Engineer: The target is bacterial integration host factor subunit alpha.

Target sequence: MAKTVTRADLVEALARRANMQRTDANRLLTRMLEMMQDALVDGDTVKLSRFGNFNVRAKRQRIGRNPKTGEEVPITPRRVVTFRPSQMMRDFVEKGGRGRAKS

Starting nanobody: EVQLVESGGGLVQPGGSLRLSCAASGFIDGLIASGWFRQAPGQEREFVAAILAAGSRSDYSDSAEGRFTISRDNAKNTVYLQMNSLKPEDTGVYFCARIFLDDSGGLYAVWGQGTQVTVSS

Predicted starting complex, target first:
């Protein structure tokens, strides 16, 4: 059964790794996420070394067709966020871990 | 292991300026973001500014906006905080922090030891 990792889980991990108070870890993580969001809203790329890149792409207006009536309808253009994982991320996911030495 | 060394603090009059530096002592691959926090005596540590490792996106607390500028020099592995129009309420110990993704994909952060900034008339 797959688990859901939450923001709180990430904060706990960060605090543990850096011997940082949980409140400080939360403040830093929150500000990072806000900066990433603001950049993407402006159409900028968010590049995180060893993790991946977030991009914003514009989808072109297209003509669709109502399958019941045959009527042509426009499909409005929209902006979407895409994520391209780093090679390191792809390798870890393929292996099922980060070179886990689990016994 | 990466260590952070802050410098540039000192005593300054209100309205003055200081430039804080946060230099890393080792190779920094996988840096994600850097930030500055400050703590006055008897107060909780508070967020001041942060900058993403890639690009030029930065964020500031309300008290810092318009007066402080965070920047970085990736070649020197150094992050700066330019503080202008300093006020007595800016007095405190300023700490830098950095978040890294190491070569095993682990997320971690480190803090500097802090540098004292004192603004007094």
């Amino acid at each position: 059964m797959a688990k859901t990792v939450t923001r709180a889980d990430l904060v706990e991990a960060l605090a543990r790794r850096a011997n940082m108070q949980r409140t400080d870890a939360n403040r830093l993580l929150t500000r990072m996420l806000e900066m990433m969001q603001d950049a993407l809203v402006d159409g900028d790329t968010v590049k995180l070394s060893r993790f991946g890149n977030f991009n914003v792409r514009a989808k072109r207006q297209r003509i669709g067709r109502n399958p019941k009536t045959g009527e042509e309808v426009p499909i409005t253009p929209r902006r979407v966020v895409t994520f391209r994982p780093s090679q390191m991320m792809r390798d870890f996911v393929e292996k099922g871990g980060r070179g886990r030495a689990k016994s | 292991e990466v260590q952070l060394v802050e410098s540039g603090g000192g005593l300054v009059q209100p309205g003055g300026s200081l430039r804080l530096s946060c230099a890393a002592s080792g190779f920094i691959d996988g840096l994600i973001a850097s930030g500055w926090f400050r703590q006055a005596p008897g107060q909780e540590r508070e967020f001041v500014a942060a900058i993403l490792a890639a690009g030029s996106r930065s964020d500031y607390s309300d008290s810092a906006e318009g007066r402080f500028t965070i920047s970085r020099d990736n070649a020197k592995n150094t992050v700066y905080l330019q503080m202008n129009s300093l006020k007595p309420e800016d007095t405190g110990v300023y700490f830098c922090a950095r978040i890294f993704l190491d070569d095993s994909g682990g997320l971690y952060a480190v803090w500097g030891q802090g540098t004292q900034v004192t603004v007094s008339s």

Analyst: Nothing here is measured; all structures and effects on binding are computed predictions.

Engineer: Numbering each chain sequentially, what does G35Y/D102S do to the binder?

Analyst: G35 in CDR1 has no stable partner, while D102 in CDR3 makes a backbone hydrogen bond to target R50. The pair is predicted to boost binding and becomes the incumbent, the design to build on. Y35 lies against target L28 and hydrogen-bonds to its backbone, whereas S102 only grazes the target. The tyrosine probably fills an empty space, though this design cannot separate the replacements.

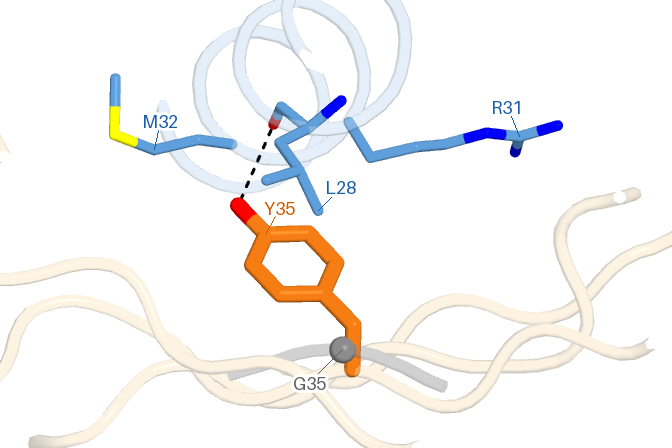
G35Y is shown with the old residue in gray, the new in orange, and target L28, R31 and M32 in blue. In every panel, a dashed line is a polar contact in that particular model; the text goes by what most predictions agree on, which may be fewer bonds.

Engineer: What about Y35W, replacing the tyrosine that holds target L28?

Analyst: Predicted binding is sharply reduced, so Y35 stays. Tryptophan touches target L28, R31 and M32 but lacks the hydrogen bond. A broader ring apparently cannot substitute for a well-placed hydroxyl.

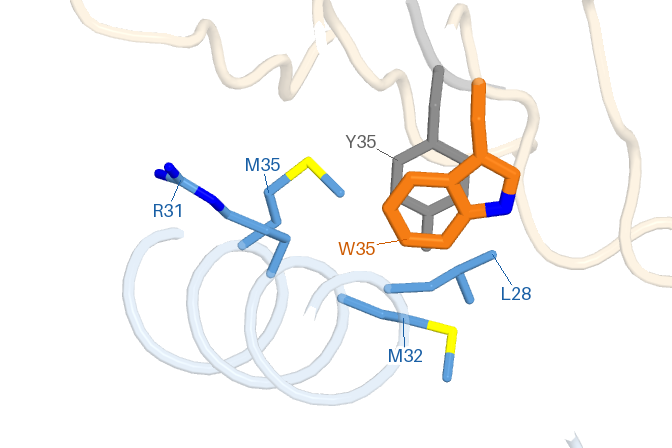
Y35W is shown with target L28, R31, M32 and M35.

Engineer: How does D29S/Y35G fare?

Analyst: In CDR1, D29 forms a salt bridge with target R50, and Y35 holds target L28. The predicted effect is strongly negative. S29 offers R50 only a hydrogen bond, G35 has no lasting contact, and binder F37 loses target R27 and L28. Losing either the charge pair or the ring could be responsible.

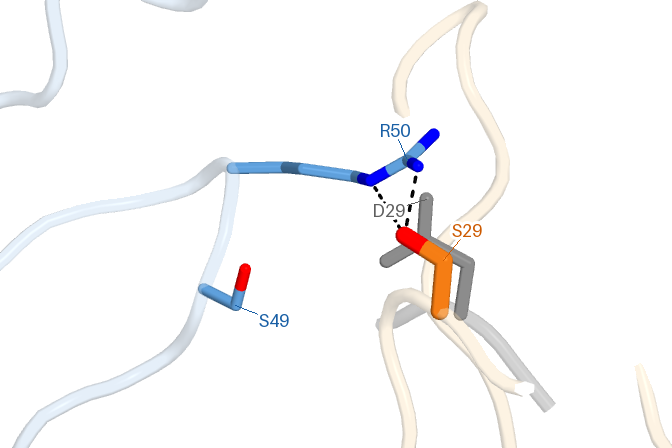
D29S appears beside target S49 and R50.

Engineer: And S104T/A109Y in CDR3?

Analyst: S104 skims target F92, and A109 sits at the edge of target L14, A18, M20 and L28. The pair is expected to reduce affinity greatly. T104 remains peripheral, while Y109 presses on all four of those residues and framework W111 loses target D24. The ring may crowd this helical surface despite its added contacts.

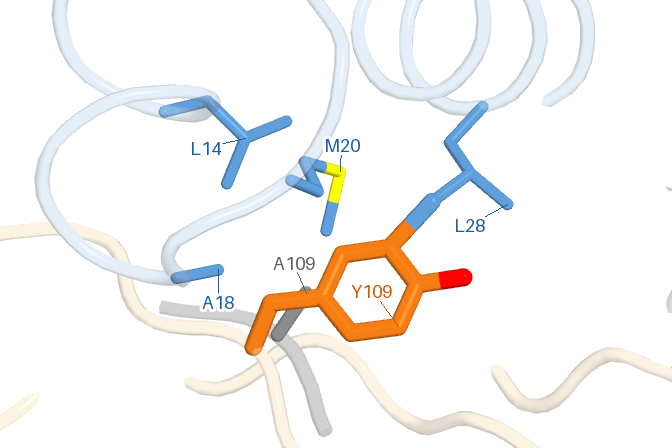
A109Y is drawn among target L14, A18, M20 and L28.

Engineer: What happens with Y35V/A50I?

Analyst: Y35 bonds to the backbone of target L28, and A50 in CDR2 rests on target M35. This design is predicted to diminish binding. V35 still touches L28, and I50 reaches target L28, M32 and M35, but the hydrogen bond is gone, along with binder F37's contacts to target R27 and L28. Shifting bulk to position 50 seems not to compensate.

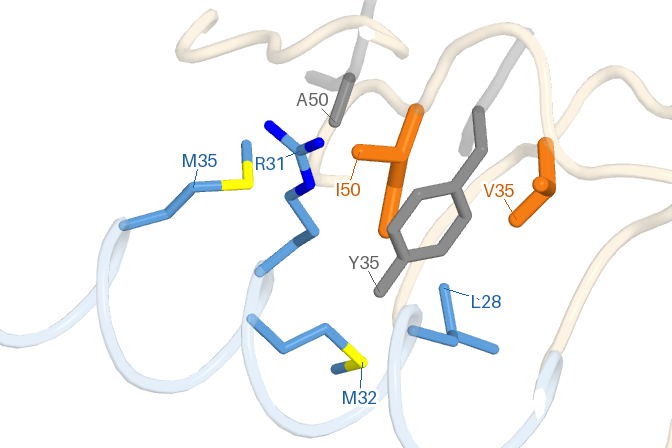
A50I and Y35V are shown with target L28, R31, M32 and M35.

Engineer: L107 in CDR3 leans on target L14. What does L107I do?

Analyst: Predicted binding is greatly reduced. Isoleucine only brushes target L14 and R17. It has the same volume as leucine but branches nearer the backbone, so shape probably matters here as well as hydrophobicity.

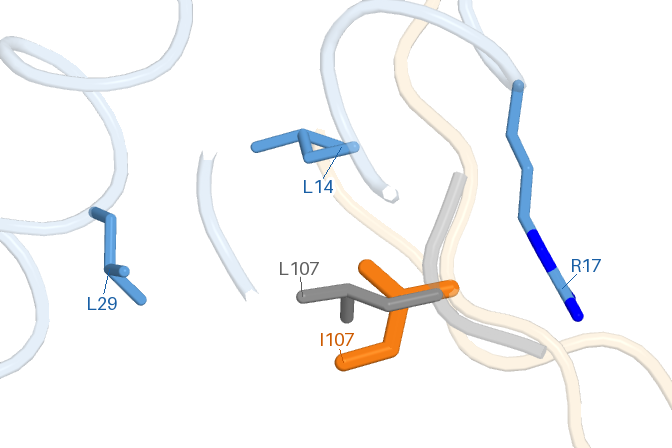
L107I appears with target L14, R17 and L29.

Engineer: How about I99S/L101D in the same loop?

Analyst: I99 contacts target L28, while L101 lies against target R50 and F51 and makes a backbone hydrogen bond to R50. The predicted effect is large and negative. S99 merely grazes target M32, and D101 keeps only F51. Aspartate gains no salt bridge with R50, which suggests these sites prefer nonpolar side chains despite the nearby charge.

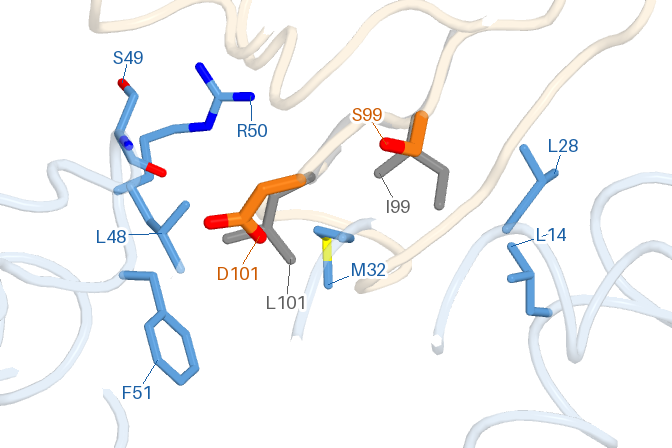
L101D and I99S are drawn with target L14, L28, M32, L48, S49, R50 and F51.

Engineer: And L107V, at the leucine resting on target L14?

Analyst: It is expected to reduce affinity substantially. V107 gains a backbone hydrogen bond to target R17 but gives up L14, and framework R45 loses its salt bridge to target D24. As with isoleucine, the side chain probably lacks leucine's reach.

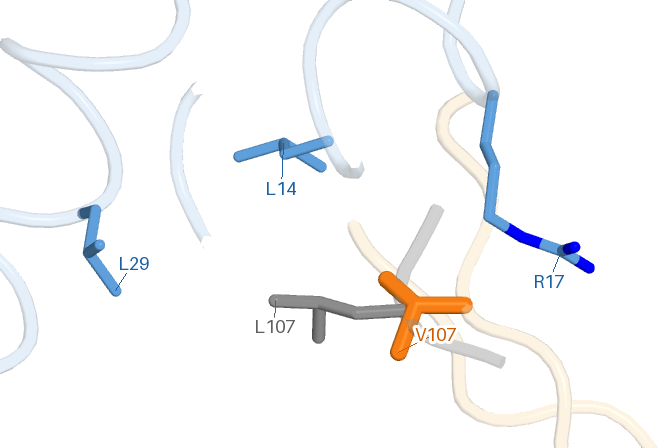
L107V is shown beside target L14, R17 and L29.

Engineer: What comes of D103Q/A109I?

Analyst: Both CDR3 residues make only glancing contact, D103 with target R50, M88 and F92, and A109 with the patch around target A18. Predicted binding is reduced. Q103 settles against R50 and I109 against target A18 and M20, while binder W111 again loses target D24. That recurring loss hints at limited room at 109, although neither enlargement comes alone.

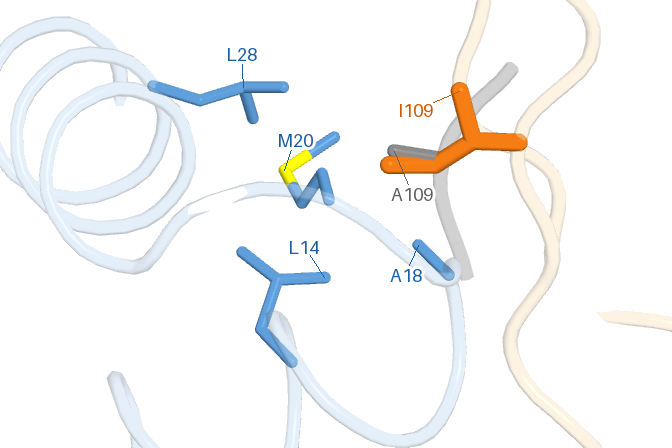
A109I appears among target L14, A18, M20 and L28.

Engineer: Binder A50 sits against target M35. What about A50W?

Analyst: It is predicted to diminish binding severely. No reliable bound arrangement emerges, so contacts cannot explain the result. Tryptophan may simply be too large for the space.

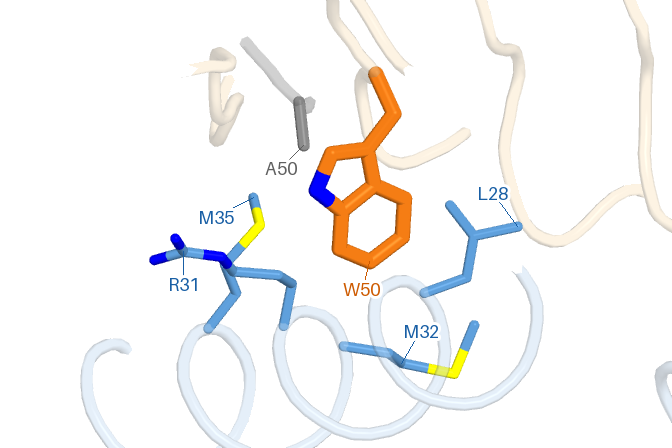
A50W is drawn with target L28, R31, M32 and M35.

Engineer: What does Y35S do, given the tyrosine's packing and hydrogen bond with target L28?

Analyst: The predicted effect is strongly negative. Serine hardly reaches L28 and makes no hydrogen bond to it. Together with Y35W, this suggests that the site needs both a hydroxyl and a ring long enough to deliver it.

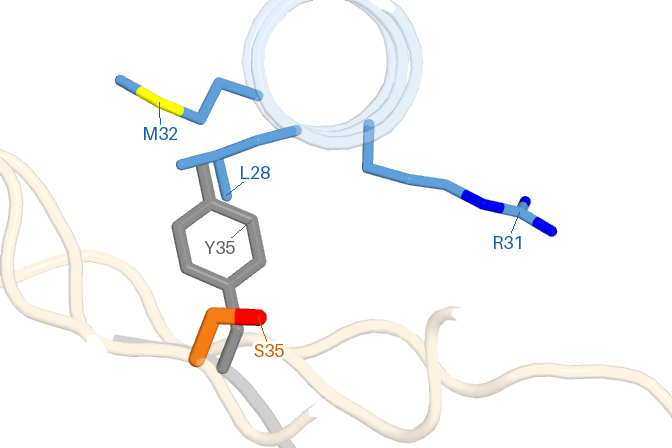
Y35S is shown with target L28, R31 and M32.

Engineer: And L31N in CDR1, where the leucine just skims target S49?

Analyst: That replacement is expected to reduce affinity. N31 has no consistent target contact, and binder L101 loses its backbone hydrogen bond to target R50. The leucine may help indirectly by supporting the neighboring loop.

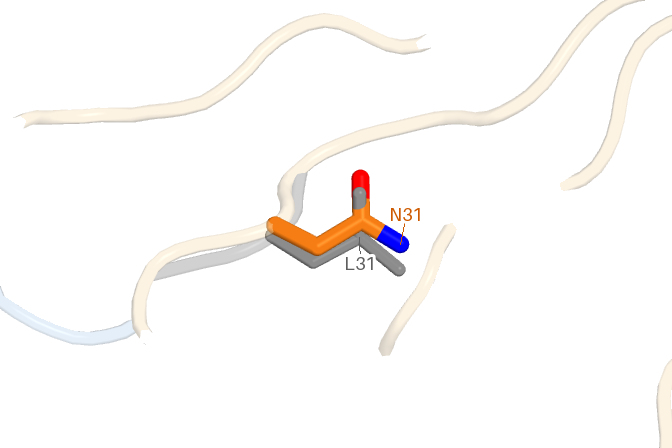
L31N is shown with no target residue near enough to draw.

Engineer: Next door, binder I32 touches target M32. How does I32L fare?

Analyst: Predicted binding is improved, making this the new incumbent. L32 keeps target M32 and adds target L48, while binder A33 regains contact with M32. Moving the branch outward probably lets one side chain span the target's helix and strand.

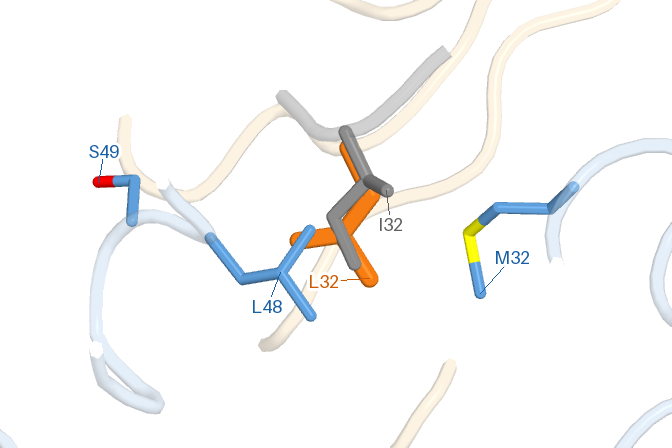
I32L appears with target M32, L48 and S49.

Engineer: What about I99L/G105L/Y108Q in CDR3?

Analyst: In the incumbent, I99 contacts target L28 and M32, G105 grazes target F92, and Y108 lies on target R17. The trio is expected to enhance affinity and is carried forward. L99 touches target L14 and M32, L105 nestles among target R50, M88, M89 and F92, and Q108 keeps R17 while hydrogen-bonding to its backbone. Covering that largely hydrophobic patch with L105 is a plausible gain, but no replacement is isolated.

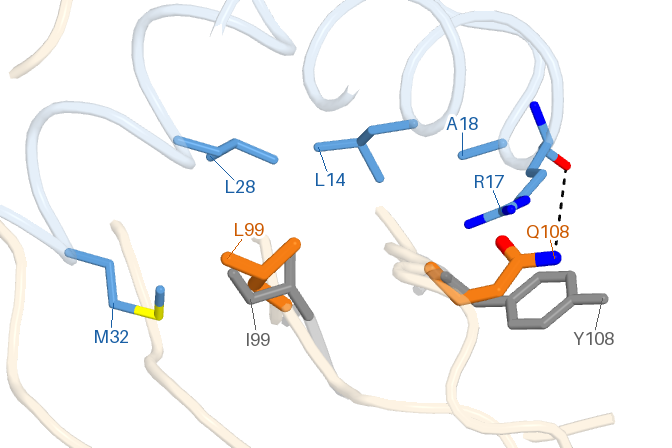
I99L and Y108Q are drawn with target L14, R17, A18, L28 and M32.

Engineer: How does G30R/Y35R/L101F compare?

Analyst: G30 in CDR1 skims target S49 and R50, Y35 holds target L28, and L101 engages target R50 and F51. Predicted binding is drastically reduced. The binder cannot be placed with confidence, leaving no contacts to interpret. Adding arginines near target R31 and R50 could cause repulsion, but that is conjecture.

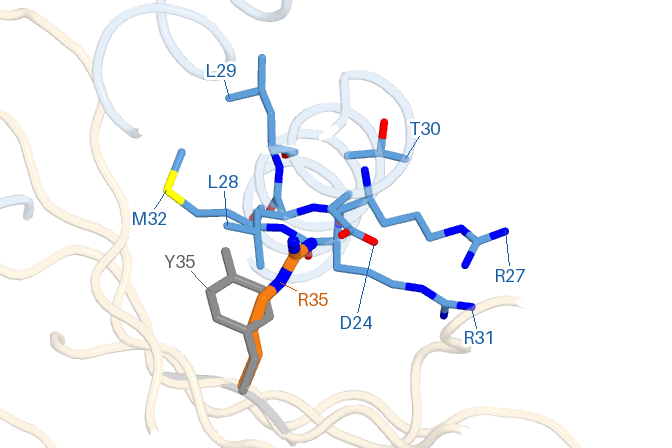
Y35R, with the variant overlaid on the earlier design's pose, is shown with target D24 and residues R27 through M32.

Engineer: And A33S/L107F, where A33 in CDR1 touches target M32 and L107 touches target L14?

Analyst: The predicted effect is negative. S33 only brushes target M32 and M35. F107 keeps L14 and adds target L29, but binder Q108 loses its hydrogen bond to target R17. Serine may suit the methionines poorly, or the ring may displace the loop.

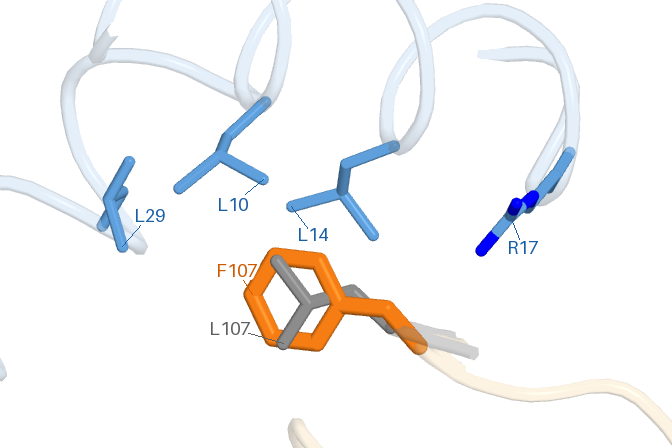
L107F appears among target L10, L14, R17 and L29.

Engineer: What does S102T/L105I do?

Analyst: S102 now makes a backbone hydrogen bond to target R50, and L105 covers target R50, M88, M89 and F92. The pair is predicted to diminish binding. T102 merely grazes target R98, and I105 leaves its patch for a backbone hydrogen bond to target R17. Both new side chains branch near the backbone, which may favor a different CDR3 shape.

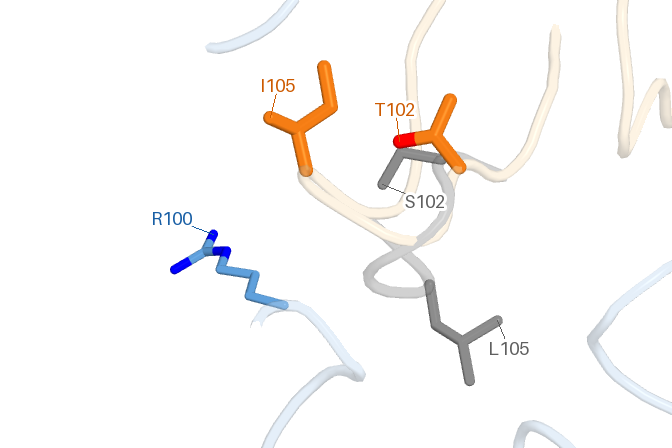
L105I and S102T are shown near target R100, with the old binder overlaid on the new pose.

Engineer: How about Y35W/I51Y?

Analyst: Y35 holds target L28, while I51 in CDR2 scarcely meets target M35. This design is expected to reduce affinity sharply. W35 touches target M20 and L28 without the hydrogen bond, Y51 stays peripheral, and binder L32 and A50 lose their methionine contacts. Given its effect alone, the tryptophan could account for much of this.

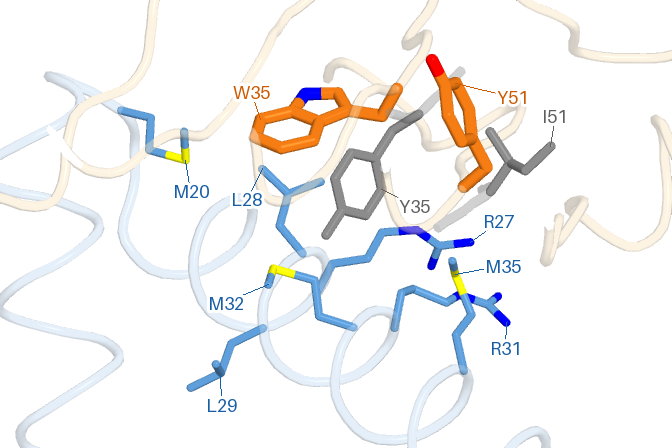
Y35W and I51Y are drawn with target M20, R27, L28, L29, R31, M32 and M35.

Engineer: Which design is best overall?

Analyst: The incumbent, carrying I32L/G35Y/I99L/D102S/G105L/Y108Q, is predicted to bind far better than the starting nanobody, and its modelled interface is confident.

Final sequence: EVQLVESGGGLVQPGGSLRLSCAASGFIDGLLASYWFRQAPGQEREFVAAILAAGSRSDYSDSAEGRFTISRDNAKNTVYLQMNSLKPEDTGVYFCARLFLSDSLGLQAVWGQGTQVTVSS

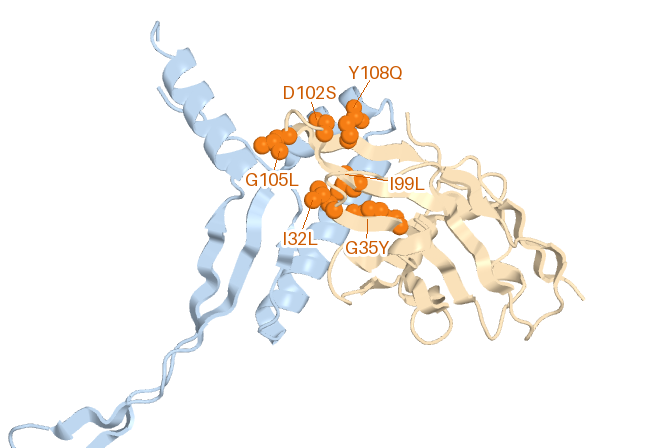
The final complex shows the target in pale blue and the binder in pale orange, with side chains changed from the start as orange spheres.

Engineer: So what does this target want from a binder?

Analyst: The predictions favor closely fitted hydrophobic side chains with a few well-placed hydrogen bonds. Single replacements support tyrosine at binder position 35 for target L28, leucine at 107 for target L14, leucine at 32 for target M32 and L48, and keeping binder L31. Combined replacements suggest leucines at 99, 101 and 105, facing target L14 and M32, R50 and F51, and the M88 to F92 patch respectively, plus glutamine at 108 for target R17. Binder D29, R45, R57 and D59 supply salt bridges to target R50, D24, D42 with D44, and R31, though none is varied alone.

The predictions disfavor branching near the backbone at 107, tryptophan at 50 and every alternative tried at 35. Less certainly, they disfavor bulk at 109 and small polar residues at 99 and 101. Extra contacts alone do not ensure better predicted binding, especially when existing hydrogen bonds or packing are lost.